# Shaping a nanobody against tRNA dihydrouridine synthase A

The target is tRNA dihydrouridine synthase A from Gammaproteobacteria, possibly just one domain of this RNA-modifying enzyme.

Target sequence: MKKRKQVVEEMYPYIERQLSNGSYLGHISRHMIGLFQAMPGARQWRRYISENAHKKGAGIEVLETALAKIPSELDV

Starting nanobody: QVQLVESGGGLVQAGGSLRLSCAASGITFSSYSMAWYRQDPGKQRALVARIYRYGYTEYDDSVKGRFTISRDNAKNTVHLQMNSLKPEDTAVYYCNAYSIVRREDYWGQGTQVTVSS

Folding the sequences together gives this model.
Amino acid sequence: MKKRKQVVEEMYPYIERQLSNGSYLGHISRHMIGLFQAMPGARQWRRYISENAHKKGAGIEVLETALAKIPSELDV
Amino acid sequence: QVQLVESGGGLVQAGGSLRLSCAASGITFSSYSMAWYRQDPGKQRALVARIYRYGYTEYDDSVKGRFTISRDNAKNTVHLQMNSLKPEDTAVYYCNAYSIVRREDYWGQGTQVTVSS
């Protein structure tokens, strides 16, 4: 069973493909805002993405930094 | 300290080719998307090509099919192969590494490309 953080990391190549085709991170990441609801760090995850995903040139490094705010999952 | 050092610019006849290189140090190179920008006198820098960490590429429409961006993470380099050069390609070309996370925009010193008719 995959942990939610691992699922996000596995999306990075897909996200970069979308960015290279003209999508921007804000459009992609808005579907991920609630992924960690009810977990410690969820508010920081949402806030960091909201503050940074709309910026010109934003890439997967925004998600990597936001993901670091979520503690390691023991079980899914 | 971060350094991006461009090379490979110069004077070339229209229809010719140049290969630009950028050597990066002081960063975890494989963690960055890398890009080439151009700057015309009196204008803002404009994207020419980008290569993402997973190898996907993006090109300005004016260079598609003529320019190819590539990266070598083992050597910490990014390249721009410029074929079928036109006088309109004349500009200063800059290597760029950008990180929203670090709130930093790293740039090389620029290399002049001049294409004569």
């Amino acid at each position: 069973m995959k942990k939610r953080k691992q699922v996000v990391e596995e999306m990075y190549p897909y996200i970069e493909r979308q960015l290279s085709n003209g999508s921007y991170l804000g459009h992609i990441s808005r579907h991920m805002i609630g992924l960690f609801q009810a977990m410690p760090g969820a508010r920081q995850w949402r806030r960091y993405i909201s503050e940074n995903a709309h910026k010109k040139g934003a890439g997967i490094e925004v998600l990597e930094t936001a993901l670091a705010k979520i503690p390691s999952e023991l079980d899914v | 300290q971060v350094q991006l050092v461009e090379s490979g610019g110069g004077l070339v006849q229209a229809g010719g080719s140049l290969r630009l290189s950028c050597a990066a140090s002081g960063i975890t190179f494989s963690s960055y998307s890398m890009a080439w920008y151009r700057q015309d006198p009196g204008k803002q820098r404009a994207l020419v090509a980008r290569i993402y960490r997973y190898g996907y590429t993006e090109y300005d429409d004016s260079v598609k099919g003529r320019f190819t961006i590539s990266r070598d993470n083992a050597k910490n380099t990014v390249h721009l192969q410029m074929n079928s050069l036109k006088p309109e390609d004349t500009a200063v070309y800059y290597c760029n590494a950008y990180s929203i996370v670090r709130r930093e925009d790293y740039w090389g010193q620029g290399t002049q490309v001049t294409v004569s008719s």

The target's site includes helical residues Tyr12, Pro13, Glu16, Arg17, Leu19, Ser20, Tyr48, Asn52, Ile60, Glu61, Val62, Glu64 and Thr65, plus loop residues Lys55, Gly57 and Ala58. Numbering runs sequentially along each chain, rather than following an antibody scheme.

All structures and binding effects here are computed, not measured. Each design is built on, and compared with, the best design so far.

## Design 1: Y54I

In the binder's CDR2 loop, Tyr54 packs against target Tyr12, Pro13, Glu16 and Ile60, and its backbone hydrogen-bonds to Glu16. Can isoleucine do this job?

Prediction: Binding is much weaker, and no reliable pose emerges. A short, branched side chain probably cannot cover the same surface as the ring.

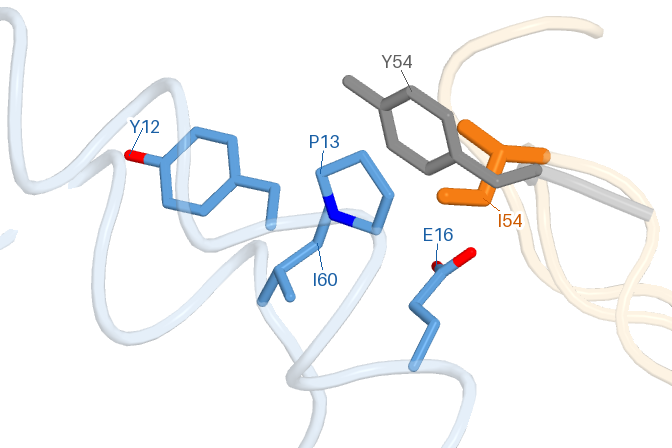
Y54I overlaid on the earlier pose near target Tyr12, Pro13, Glu16 and Ile60, with the old side chain gray, the new orange and target residues blue. The close-ups each come from a single predicted structure, whose polar contacts are dashed; the description keeps to bonds found in a majority of the models.

## Design 2: Y54D

What if the same ring gives way to a small, negative aspartate?

Prediction: The design ranks far lower, with its placement uncertain. Lost packing is a likely cause, perhaps compounded by repulsion from target Glu16.

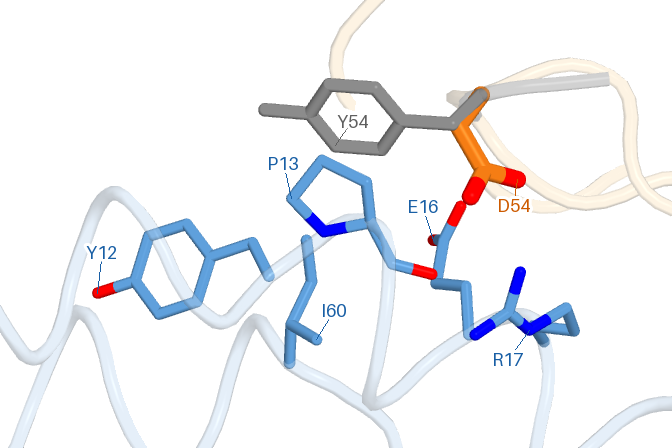
Y54D overlaid on the earlier pose near target Tyr12, Pro13, Glu16 and Ile60.

## Design 3: Y54N and Y56S

The binder's Tyr56, also in CDR2, lies against target Pro13, Glu16 and Arg17. How do small, neutral polar residues fare in place of both tyrosines?

Prediction: The calculation strongly disfavors the pair and finds no dependable complex. Both packing surfaces shrink, though their separate costs are unknown.

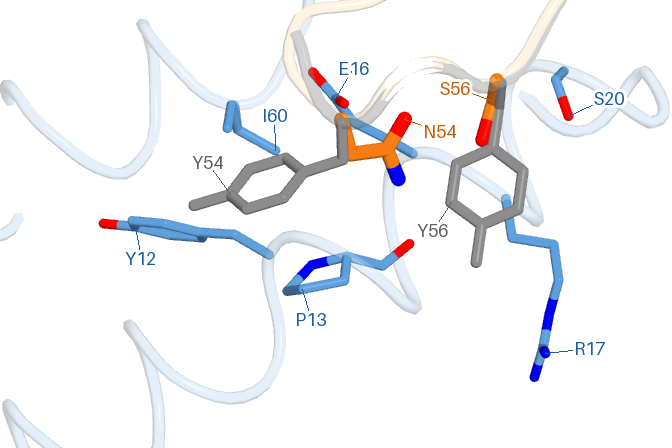
Y54N and Y56S overlaid on the earlier pose near target Tyr12, Pro13, Glu16 and Arg17.

## Design 4: Y56L

Can leucine alone take over Tyr56's contacts with target Pro13, Glu16 and Arg17?

Prediction: Affinity is far lower, and the pose is unresolved. Hydrophobicity seems insufficient; a flat ring may fit better against proline and the arginine side chain.

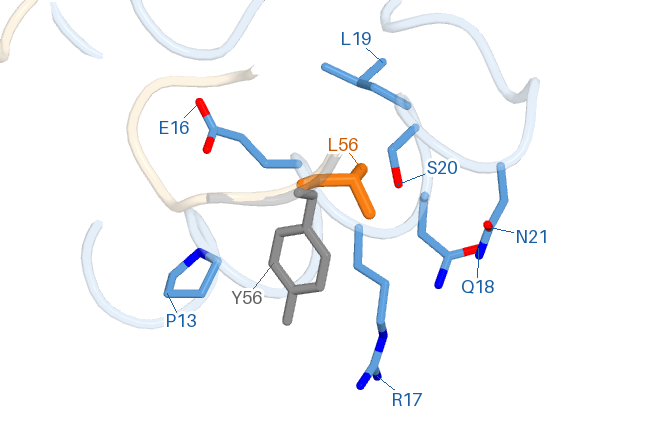
Y56L overlaid on the earlier pose near target Pro13, Glu16 and Arg17.

## Design 5: E58D

The binder's Glu58, in CDR2, only grazes target Leu19 and Ser20. What happens when it is one carbon shorter?

Prediction: Binding is sharply reduced, with no trustworthy pose. Such light contacts do not explain so large an effect.

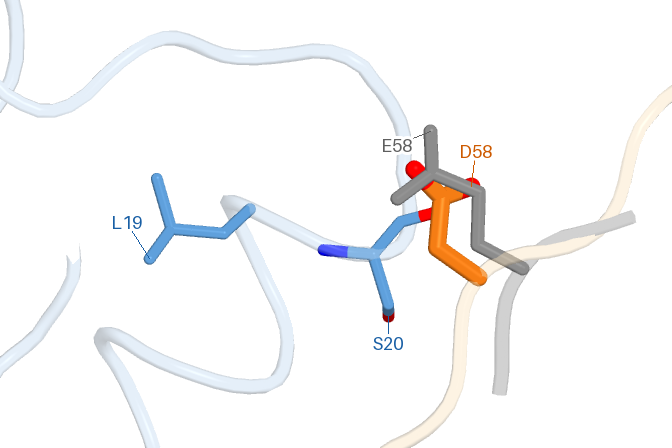
E58D near target Leu19 and Ser20.

## Design 6: Y52D and E58R

The binder's Tyr52, in CDR2, rests on target Glu16, Leu19 and Ser20. What follows from making it acidic while reversing the charge of nearby Glu58?

Prediction: This design ranks far lower and has no settled placement. Trading a ring for an acid near target Glu16 may hurt, but either replacement could be responsible.

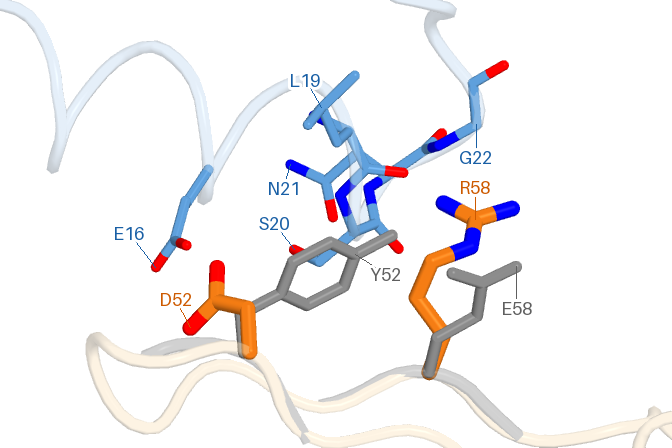
Y52D and E58R overlaid on the earlier pose near target Glu16, Leu19 and Ser20.

## Design 7: Y54I and Y56F

Both tyrosines share target Pro13 and Glu16. How does isoleucine at 54 fare when position 56 keeps its ring but loses its hydroxyl?

Prediction: Binding is much weaker, without a reliable pose. Y54I does this alone, so we learn little about phenylalanine.

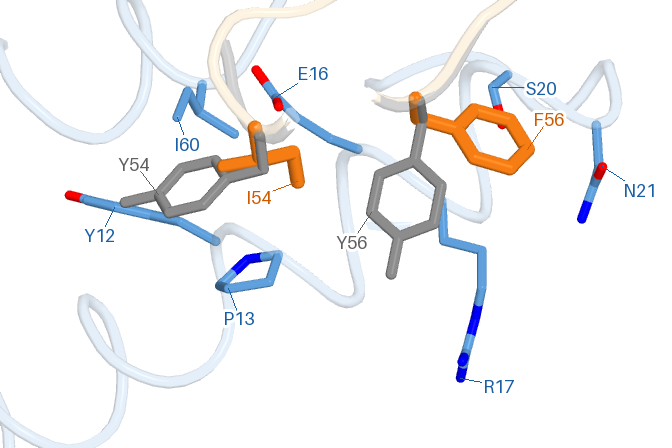
Y54I and Y56F overlaid on the earlier pose near target Tyr12, Pro13, Glu16 and Arg17.

## Design 8: Y54R

Tyr54 packs against the target's acidic Glu16. Could a positive arginine serve there?

Prediction: Arginine is strongly disfavored, and the complex is uncertain. With hydrophobic, negative and positive replacements all ranking far lower, the ring's shape appears to matter most.

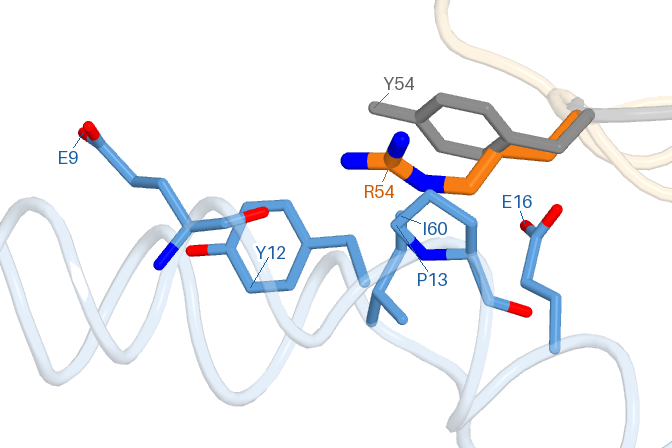
Y54R overlaid on the earlier pose near target Glu9, Tyr12, Pro13, Glu16 and Ile60.

## Design 9: S31R, S33K, Y56F and I100G

In CDR1, Ser31 has no lasting target contact and Ser33 brushes target Glu16. Tyr56 covers target Pro13, Glu16 and Arg17, while CDR3's Ile100 packs on target Lys55 and Ala58. What do these four replacements do together?

Prediction: Binding is improved, and this becomes the best design so far. Lys33 hydrogen-bonds to the backbone of target Gly57, and the Gly100 backbone to target Glu61. Phe56 retains the tyrosine's packing, suggesting the hydroxyl is dispensable, while Arg31 makes no steady contact. The new hydrogen bonds may help, but no single replacement can be credited.

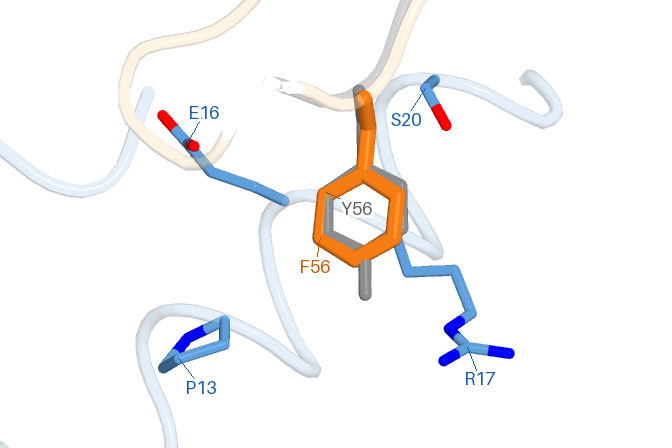
Y56F near target Pro13, Glu16, Arg17 and Ser20.

## Design 10: R103W

The binder's Arg103, in CDR3, sits close to target Lys55, another positive charge. What does tryptophan do here?

Prediction: Affinity is higher, so R103W is carried forward. Trp103 packs against target Asn52, Lys55, Ala58 and Val62. It probably both relieves repulsion and buries more surface.

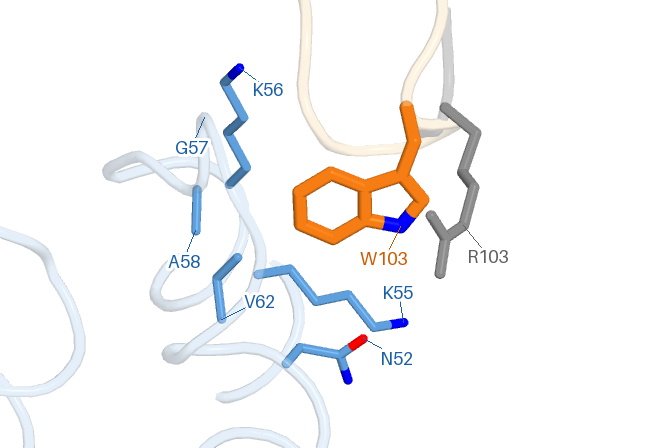
R103W near target Asn52, Lys55, Ala58 and Val62.

## Design 11: R53N and W103F

CDR2's Arg53 forms a salt bridge with target Glu64, packs on Ile60 and hydrogen-bonds through its backbone to Glu16. Trp103 covers target Asn52, Lys55, Ala58 and Val62. Can smaller residues fill both roles?

Prediction: Binding is greatly reduced, and no dependable pose is found. Asparagine cannot form the salt bridge and phenylalanine offers less surface; either may contribute.

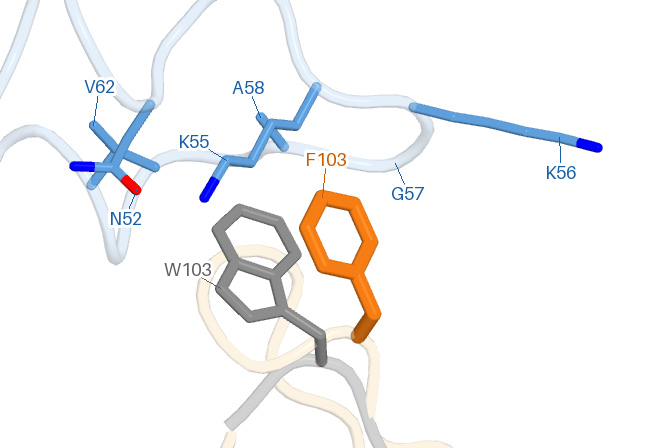
W103F near target Asn52, Lys55, Ala58 and Val62.

## Design 12: Y52R, R53Y, Y54G and G100R

Binder residues 52 to 54 surround target Glu16, with Tyr52 now also hydrogen-bonding to the backbone of target Leu19. Gly100 bonds to target Glu61. What comes of rearranging these rings and charges?

Prediction: The design ranks far lower, its placement unclear. Removing the Tyr54 ring could suffice, judging from the single replacements, but the causes cannot be separated.

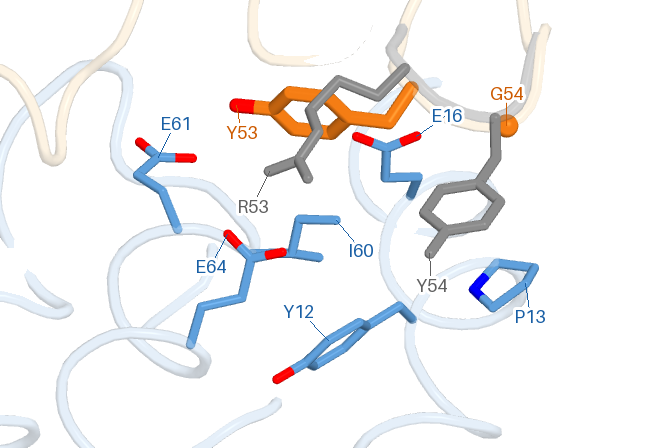
R53Y and Y54G overlaid on the earlier pose near target Tyr12, Glu16, Ile60 and Glu64.

## Design 13: R102L

CDR3's Arg102 holds no steady contact with the target. Does leucine make a difference?

Prediction: Binding is essentially unchanged, and the replacement is not kept. Leu102 also stays clear of the target, which probably explains the indifference.

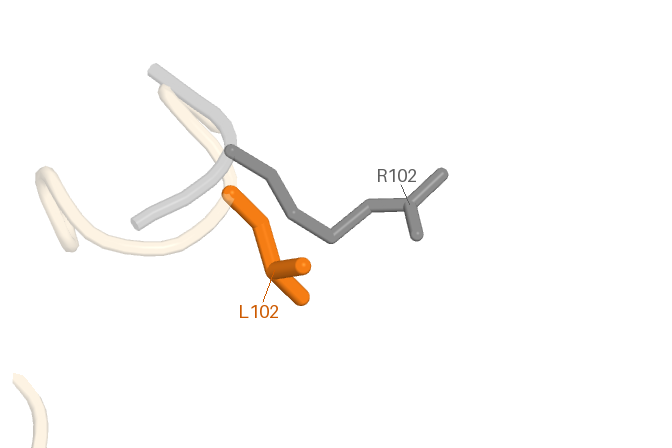
R102L, with no target residue close enough to draw.

## Design 14: R53Y, Y54G, T57I and E58Y

Arg53 and Tyr54 both contact target Glu16 and Ile60. Farther along CDR2, Thr57 and Glu58 lightly touch target Ser20. How does the loop respond when its rings move to 53 and 58, with isoleucine at 57?

Prediction: The calculation strongly disfavors this combination and cannot place it reliably. The added hydrophobic residues apparently do not make up for losing the salt bridge and the ring at 54.

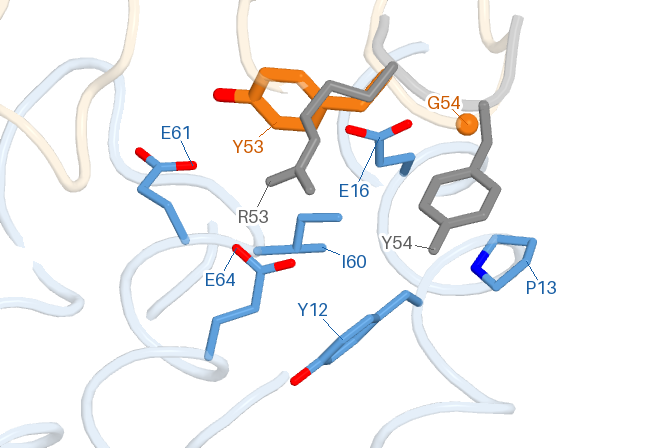
R53Y and Y54G overlaid on the earlier pose near target Tyr12, Glu16, Ile60 and Glu64.

## Design 15: Y52F, F56L, E58V and G100T

Tyr52, Phe56 and Glu58 line the target helix from Pro13 to Ser20, and Gly100 bonds to target Glu61. What happens with a less polar CDR2 and threonine at 100?

Prediction: Affinity is much lower, with the pose in doubt. Leucine at 56 is a plausible cause, given Y56L, so Y52F cannot be judged separately.

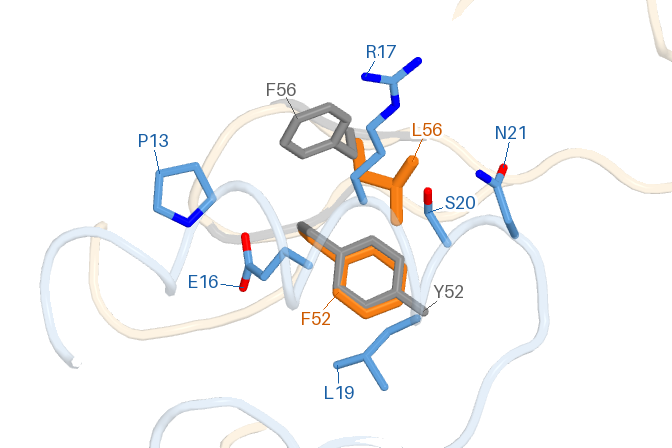
Y52F and F56L overlaid on the earlier pose near target Pro13, Glu16, Arg17, Leu19 and Ser20.

## Design 16: R53K, F56Q, G100K and W103K

Arg53 and Gly100 meet target Glu64 and Glu61 respectively, while Phe56 and Trp103 pack against target Arg17 and Lys55, among others. Can three lysines and a glutamine stand in?

Prediction: Binding is far weaker, and no convincing complex emerges. Two rings disappear and positive charge returns near target Lys55, all plausible costs.

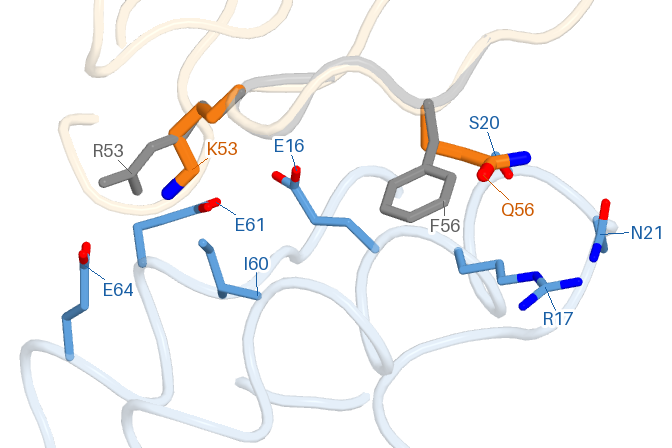
R53K and F56Q overlaid on the earlier pose near target Glu16, Arg17, Ile60 and Glu64.

## Design 17: Y98G and R102L

In CDR3, Tyr98 packs on target Gly57, while Arg102 has no stable partner. What does glycine at 98 do alongside leucine at 102?

Prediction: The design ranks higher, and both replacements are kept. Gly98 has no steady contact, but Leu102 now packs on target Glu61. The binder's Val101 gains packing on target Lys55 and Ala58 and takes over the backbone hydrogen bond to Glu61 from Gly100. Trp103 loses contact with target Asn52 and Lys55.

Since R102L alone changes little, glycine may let the loop settle differently, although Y98G is never tested alone.

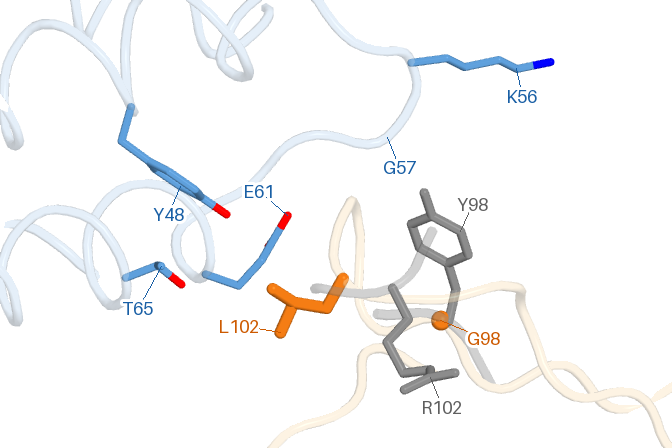
Y98G and R102L near target Tyr48, Gly57, Glu61 and Thr65.

## What this target wants

Design 17 is the best overall, carrying S31R, S33K, Y56F, Y98G, I100G, R102L and R103W. Its predicted binding is far stronger than the starting nanobody's, and its interface is modelled with confidence.

Final sequence: QVQLVESGGGLVQAGGSLRLSCAASGITFSRYKMAWYRQDPGKQRALVARIYRYGFTEYDDSVKGRFTISRDNAKNTVHLQMNSLKPEDTAVYYCNAGSGVLWEDYWGQGTQVTVSS

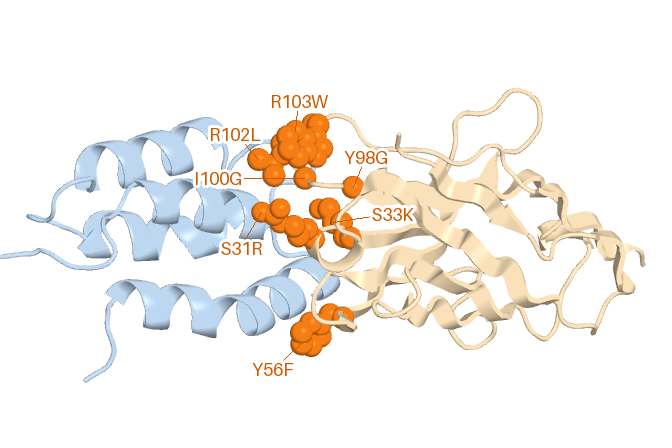
The final complex, with the target pale blue, the binder pale orange and side chains that differ from the start as orange spheres.

The predictions favor an aromatic CDR2 against the target helix around Glu16: tyrosine at binder positions 52 and 54, and tyrosine or phenylalanine at 56. They also favor keeping Arg53, which pairs with target Glu64, and Glu58 beside target Ser20. Evidence for 52 and 53 comes only from combined replacements.

Elsewhere, the favored design has Lys33 reaching the backbone of target Gly57, and glycines at 98 and 100 that may give CDR3 room to adjust. Val101 packs on target Lys55, Ala58, Glu61 and Val62, with Leu102 beside it on Glu61. At 103, tryptophan is favored over arginine, though its contacts depend on the rest of the loop.

The calculations argue against removing the rings at 54 or 56, shortening Glu58 to aspartate, or placing a positive side chain beside target Lys55.